The target is a DUF732 domain-containing protein from Mycobacteriaceae.

Target sequence: MALLKTLTVCAALTTAAGALSAPAAADDALFVDMLDMVGISVGDSATAVAVGRGVCASLDSGQQLPAVVEQLSATHGITVEDASMVAGFSVAEYCDHHEGALKPG

Starting minibinder sequence: NLTIKEQVEILRKEYEESKKKFKKEEAAAKASGSPAALDKVRKLKHFLKFIAKLLQLFDEAEDENDPIALIILTRAVKALKEQLA

The structures and outcomes described here come from computational predictions, not from measurements of binding.

## Variant 1: E64D

The predicted consequence of E64D was roughly unchanged binding. E64, in a binder loop, had made a hydrogen bond to the backbone of target G105. Aspartate kept the charge on a shorter side chain and made no lasting contact, but the neighboring binder residue D63 came against target P104 and G105, which may have compensated. The starting design remained the baseline.

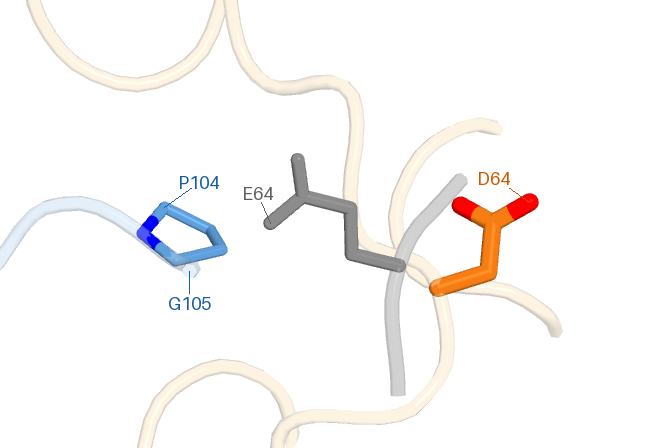
E64D near target P104 and G105, with the old side chain in gray, the new one in orange and target residues in blue. Here and below, any dashes link polar atoms that lie close in one sampled model; only those that persist from model to model count as bonds in the text.

## Variant 2: L57F

With L57F in the binder, the complex was predicted to be less stable. On helix 2, L57 had rested against target E99, L102 and K103, whereas phenylalanine touched D96 in place of K103. Nearby, binder K53 gave up its salt bridge to target E99 and paired with D96. The larger ring may have disturbed an arrangement that suited leucine, and the mutation was dropped.

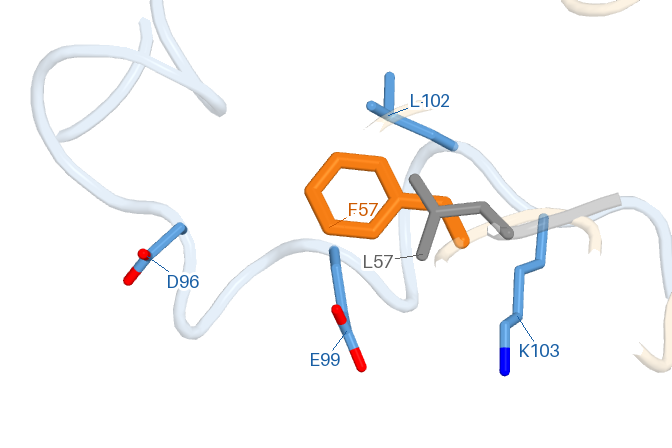
L57F with target D96, E99, L102 and K103.

## Variant 3: K19Q

Relative to the baseline, K19Q made the design a better predicted binder. The mutation removed a positive charge from helix 1, at a position where neither lysine nor glutamine touched the target consistently. Elsewhere, binder I72 lost its contact with target S84. These contacts did not explain the gain. K19Q was carried forward into the new baseline.

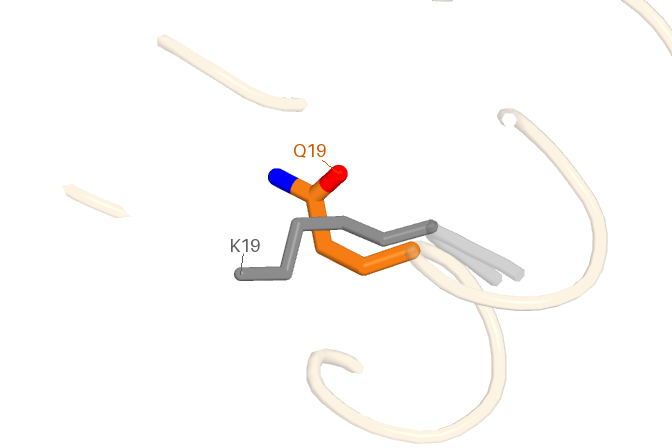
K19Q, with no target residue near enough to be drawn.

## Variant 4: A69D

What A69D did to predicted binding was weaken it. A69, on helix 3, had placed its methyl group against target P104. Aspartate reached both P104 and L102, and although some contacts formed elsewhere, others disappeared, including that of binder I4 with P104. A carboxylate is costly to strip of water, and these nonpolar side chains probably offered little in return. The baseline kept A69.

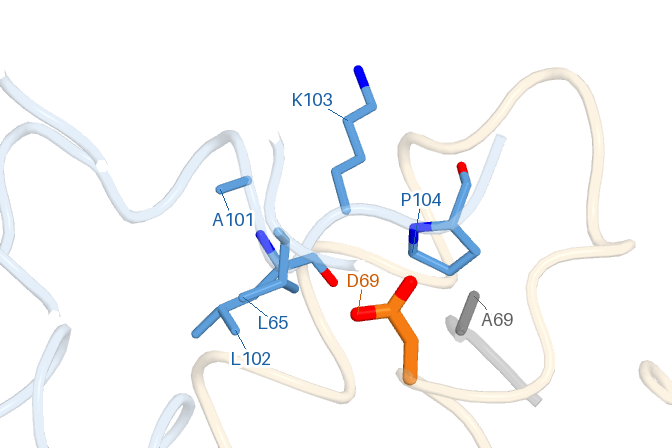
A69D among target L65, A101, L102, K103 and P104.

## Variant 5: L57R

L57R resulted in much weaker predicted binding. Where leucine had lain against target E99, L102 and K103, arginine found no steady partner, and the binder shifted on the target. A positive charge might have seemed a good match for E99, but no lasting salt bridge formed between them. The position appeared to depend on compact nonpolar packing, and L57 stayed.

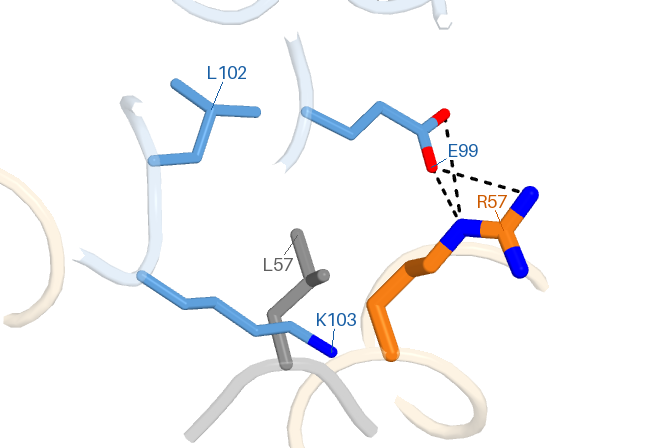
L57R with target E99, L102 and K103.

## Variant 6: L57Y

Once the binder acquired L57Y, the modelled complex was less stable. Tyrosine made a hydrogen bond to target D96 and still touched E99 and L102, but left K103. The binder also lost the salt bridge from K53 to target E99 and the hydrogen bond from D66 to target G105. As with phenylalanine, the ring seemed to unsettle surrounding interactions, at a cost the new hydrogen bond did not repay. The baseline was unchanged.

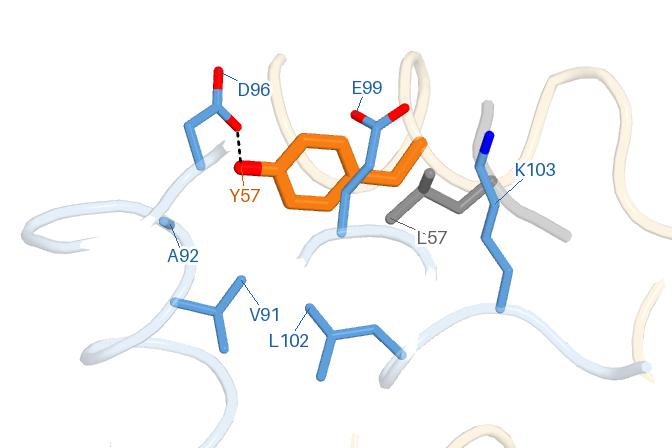
L57Y among target V91, A92, D96, E99, L102 and K103.

## Variant 7: I71L

Compared with the baseline, I71L gave an about equivalent binder in the prediction. Both side chains at this helix 3 position lay against target V80 and E81, and binder I72 regained its contact with target S84. Leucine and isoleucine are the same size but branch differently, a distinction this patch apparently tolerated. The mutation was not carried forward.

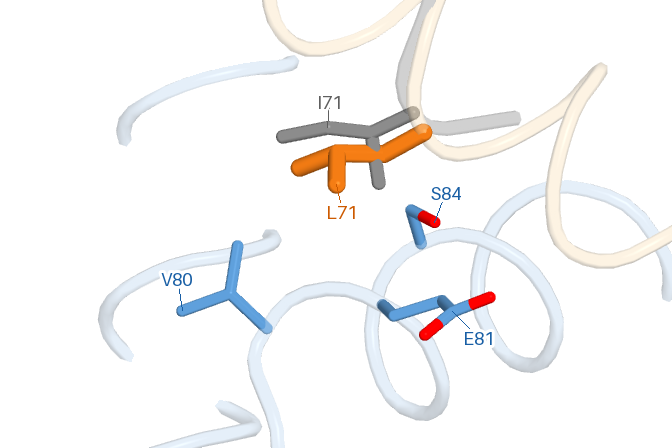
I71L beside target V80, E81 and S84.

## Variant 8: F50V

The effect of F50V was to weaken predicted binding. From helix 2, F50 had spread its ring across target M85, G88, F89 and A92. Valine retained only F89 from that group and picked up M34, while binder R42 lost its salt bridge to target D33. Glycine and alanine leave room on a helix surface, and valine was probably too small to fill it. F50 was retained.

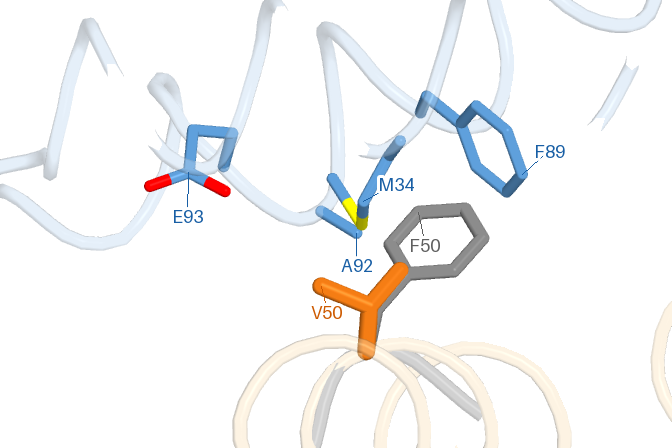
F50V with target M34, F89, A92 and E93, the old binder superimposed on the new pose.

## Variant 9: D66N

The computed consequence of D66N was weaker binding. D66, in the loop before helix 3, had touched target P104 and formed a hydrogen bond with the backbone of G105. Asparagine stayed against P104 but bonded to the backbone of K103 instead, and contacts along binder helix 3 rearranged. Since the side chains are similar in size, the lost charge or the redirected bond was the likelier cause. The baseline kept D66.

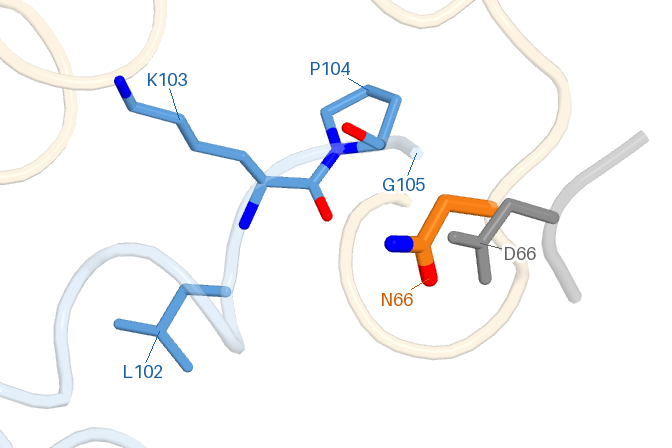
D66N beside target L102, K103, P104 and G105.

## Variant 10: A61R

With A61R, the complex was expected to be far less stable. This loop alanine had sat against target P104. Arginine kept that contact, reached target K103 and made a hydrogen bond to the backbone of L102. However, binder A69 lost target P104, and binder I71 lost target V80. The long, charged side chain may have gained its own contacts at the expense of the wider fit, and it was not kept.

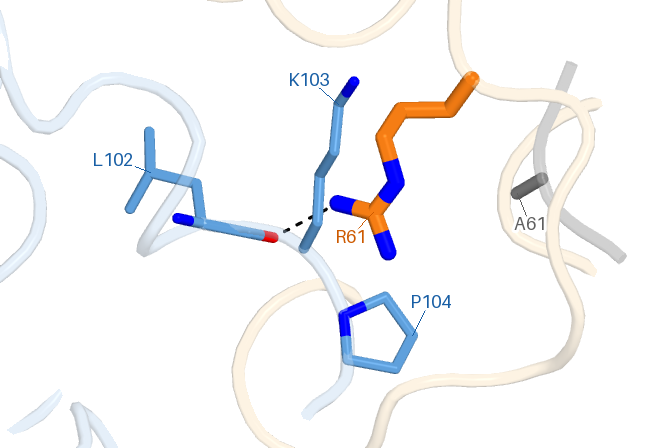
A61R with target L102, K103 and P104.

## Variant 11: I72L

Against the baseline, I72L produced a better predicted binder. I72, on helix 3, had only grazed target L65, S84, M85 and L102, whereas leucine settled against S84, M85 and L102. Moving the branch one carbon farther from the backbone probably put the same nonpolar bulk where the target could accommodate it. No other contact changed, which supported a local explanation. I72L joined K19Q in the baseline.

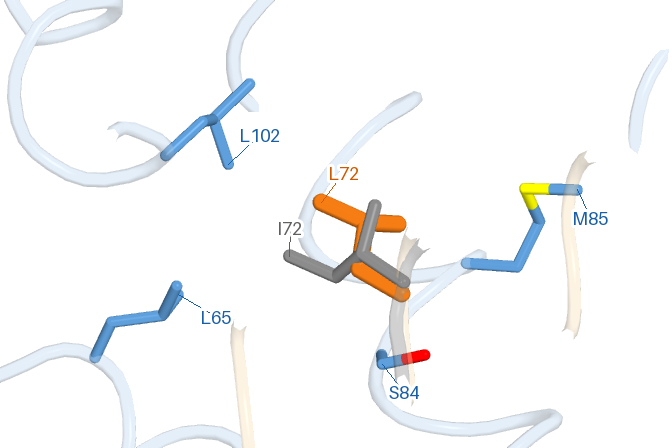
I72L among target L65, S84, M85 and L102.

## Variant 12: I4L

I4L left predicted binding about where it was. On helix 1, I4 had only brushed target P104, and leucine made no persistent contact. Several contacts changed elsewhere: binder L54 gained target L102, for example, while binder F50 lost target M85. That loss had also accompanied several weaker variants, so its appearance here cautioned against blaming any single contact. The baseline kept I4.

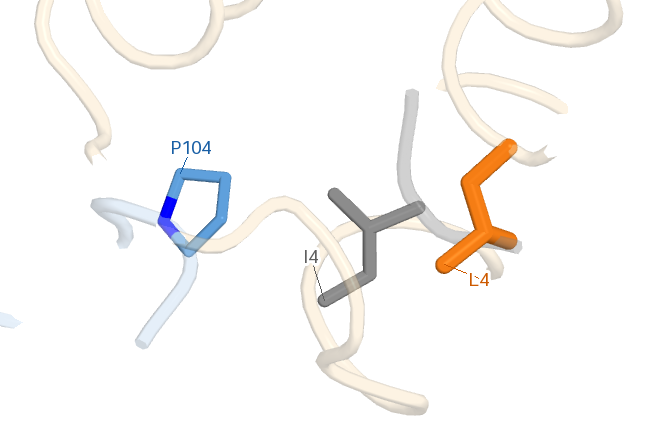
I4L near target P104.

## Variant 13: F47Q

F47Q led to a large drop in predicted binding. F47, on helix 2, had nestled against target M37, V38 and F89, a hydrophobic patch well suited to an aromatic ring. With glutamine, the binder could not be placed reliably on the target, so there were no new contacts to interpret. The smaller, polar side chain probably removed a major anchor, and F47 stayed.

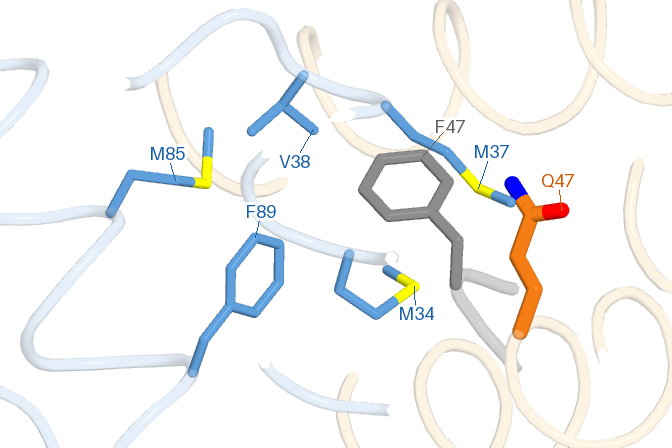
F47Q with target M34, M37, V38, M85 and F89.

## Variant 14: A69I

When the binder took on A69I, the predicted complex became less stable. Isoleucine still touched target P104, but binder F58 lost that proline and binder D66 lost its hydrogen bond to target G105. Both a charged and a nonpolar replacement had now fared worse than alanine, suggesting that space beside P104 was limited whatever the chemistry. The mutation was dropped.

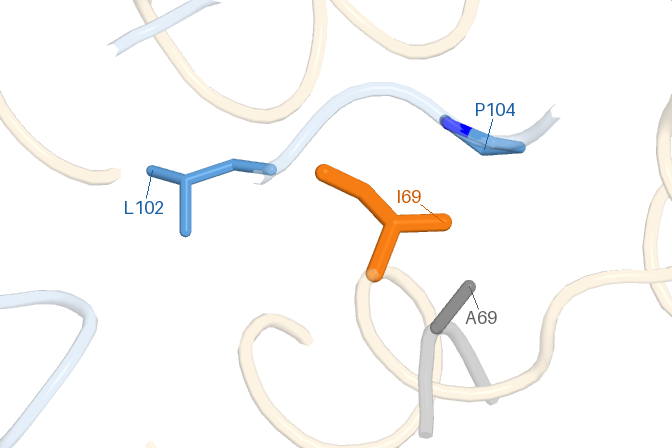
A69I with target L102 and P104, the old binder superimposed on the new pose.

## Variant 15: D66S

Relative to the baseline, D66S made a poorer predicted binder. Serine remained against target P104 but lacked the hydrogen bond to G105, and binder L57 lost contact with target K103. Serine and asparagine had each removed both the negative charge and the G105 bond, so either feature could have mattered. Touching P104 was apparently not enough, and D66 was retained.

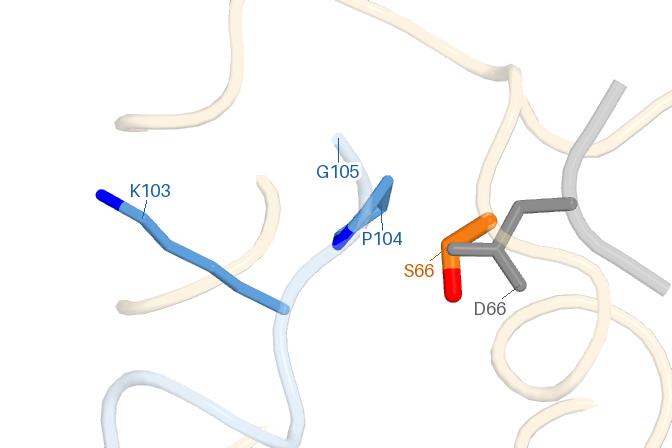
D66S beside target K103, P104 and G105.

## Variant 16: K53F

What K53F did to modelled binding was weaken it greatly. K53, on helix 2, had lain along target E99 and formed a salt bridge with it. Phenylalanine touched E99 and L102 but could not pair with the charge, and the bond from binder D66 to target G105 also vanished. Replacing the glutamate's partner with a bulky nonpolar ring was a plausible cause. The baseline kept K53.

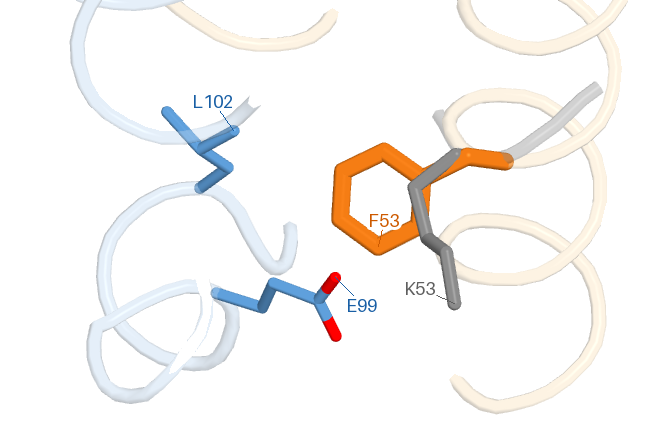
K53F with target E99 and L102.

## Variant 17: F50H

The predicted result of F50H was weakened binding. Histidine preserved the contacts with target F89 and A92 and added a hydrogen bond to E93, but no longer covered M85 or G88. Valine had given up those same residues, suggesting that this site favored a broad nonpolar ring over a smaller or more polar group. The mutation was not adopted.

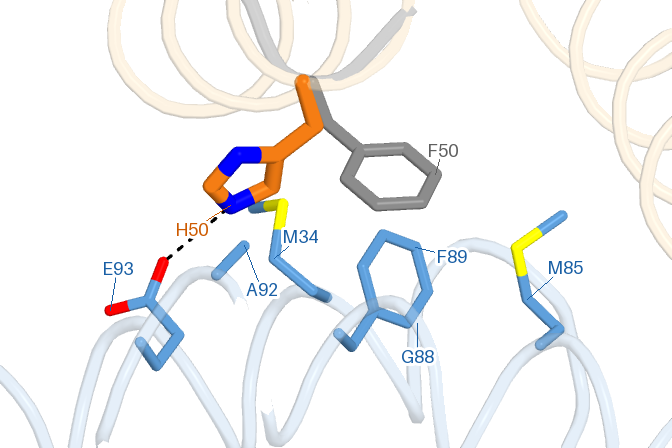
F50H among target M34, M85, G88, F89, A92 and E93.

## The final design

The best design carried K19Q+I72L and was predicted to bind far better than the starting one, with a confidently modelled interface.

Final sequence: NLTIKEQVEILRKEYEESQKKFKKEEAAAKASGSPAALDKVRKLKHFLKFIAKLLQLFDEAEDENDPIALILLTRAVKALKEQLA

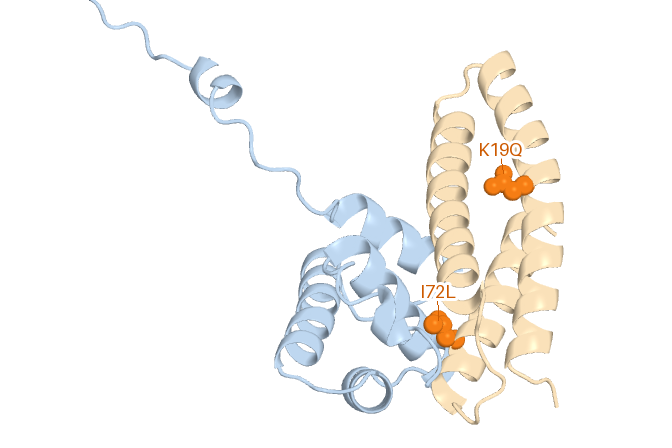
The whole final complex, with the target in pale blue, the binder in pale orange and the side chains changed by K19Q+I72L as orange spheres.

## What this target wants from a binder

On binder helix 2, the predictions favored large nonpolar rings: F47 against target M37, V38 and F89, and F50 across target M85, G88, F89 and A92. Farther along, they favored a positive K53 paired with target E99, and leucine at binder position 57 over aromatic or charged alternatives.

Around target P104, the preferred binder residues were small alanines at 61 and 69, with aspartate at 66 bonding to the backbone of target G105. On helix 3, leucine at 72 fitted target S84, M85 and L102 better than isoleucine, while binder position 71 accepted either. Away from the interface, binder Q19 was favored for reasons the contacts did not reveal.

Other contacts in the final model went untested, including binder R42 and K43 with target D33, binder I68 with target L65, P66 and V69, and the salt bridge from binder R75 to target D82.

The predictions argued against shrinking the aromatic anchors or making them polar, removing the charges at binder positions 53 and 66, and crowding target P104. A new hydrogen bond did not rescue variants that lost existing packing, so the favored approach was to refine nonpolar shape while keeping the surrounding interactions intact.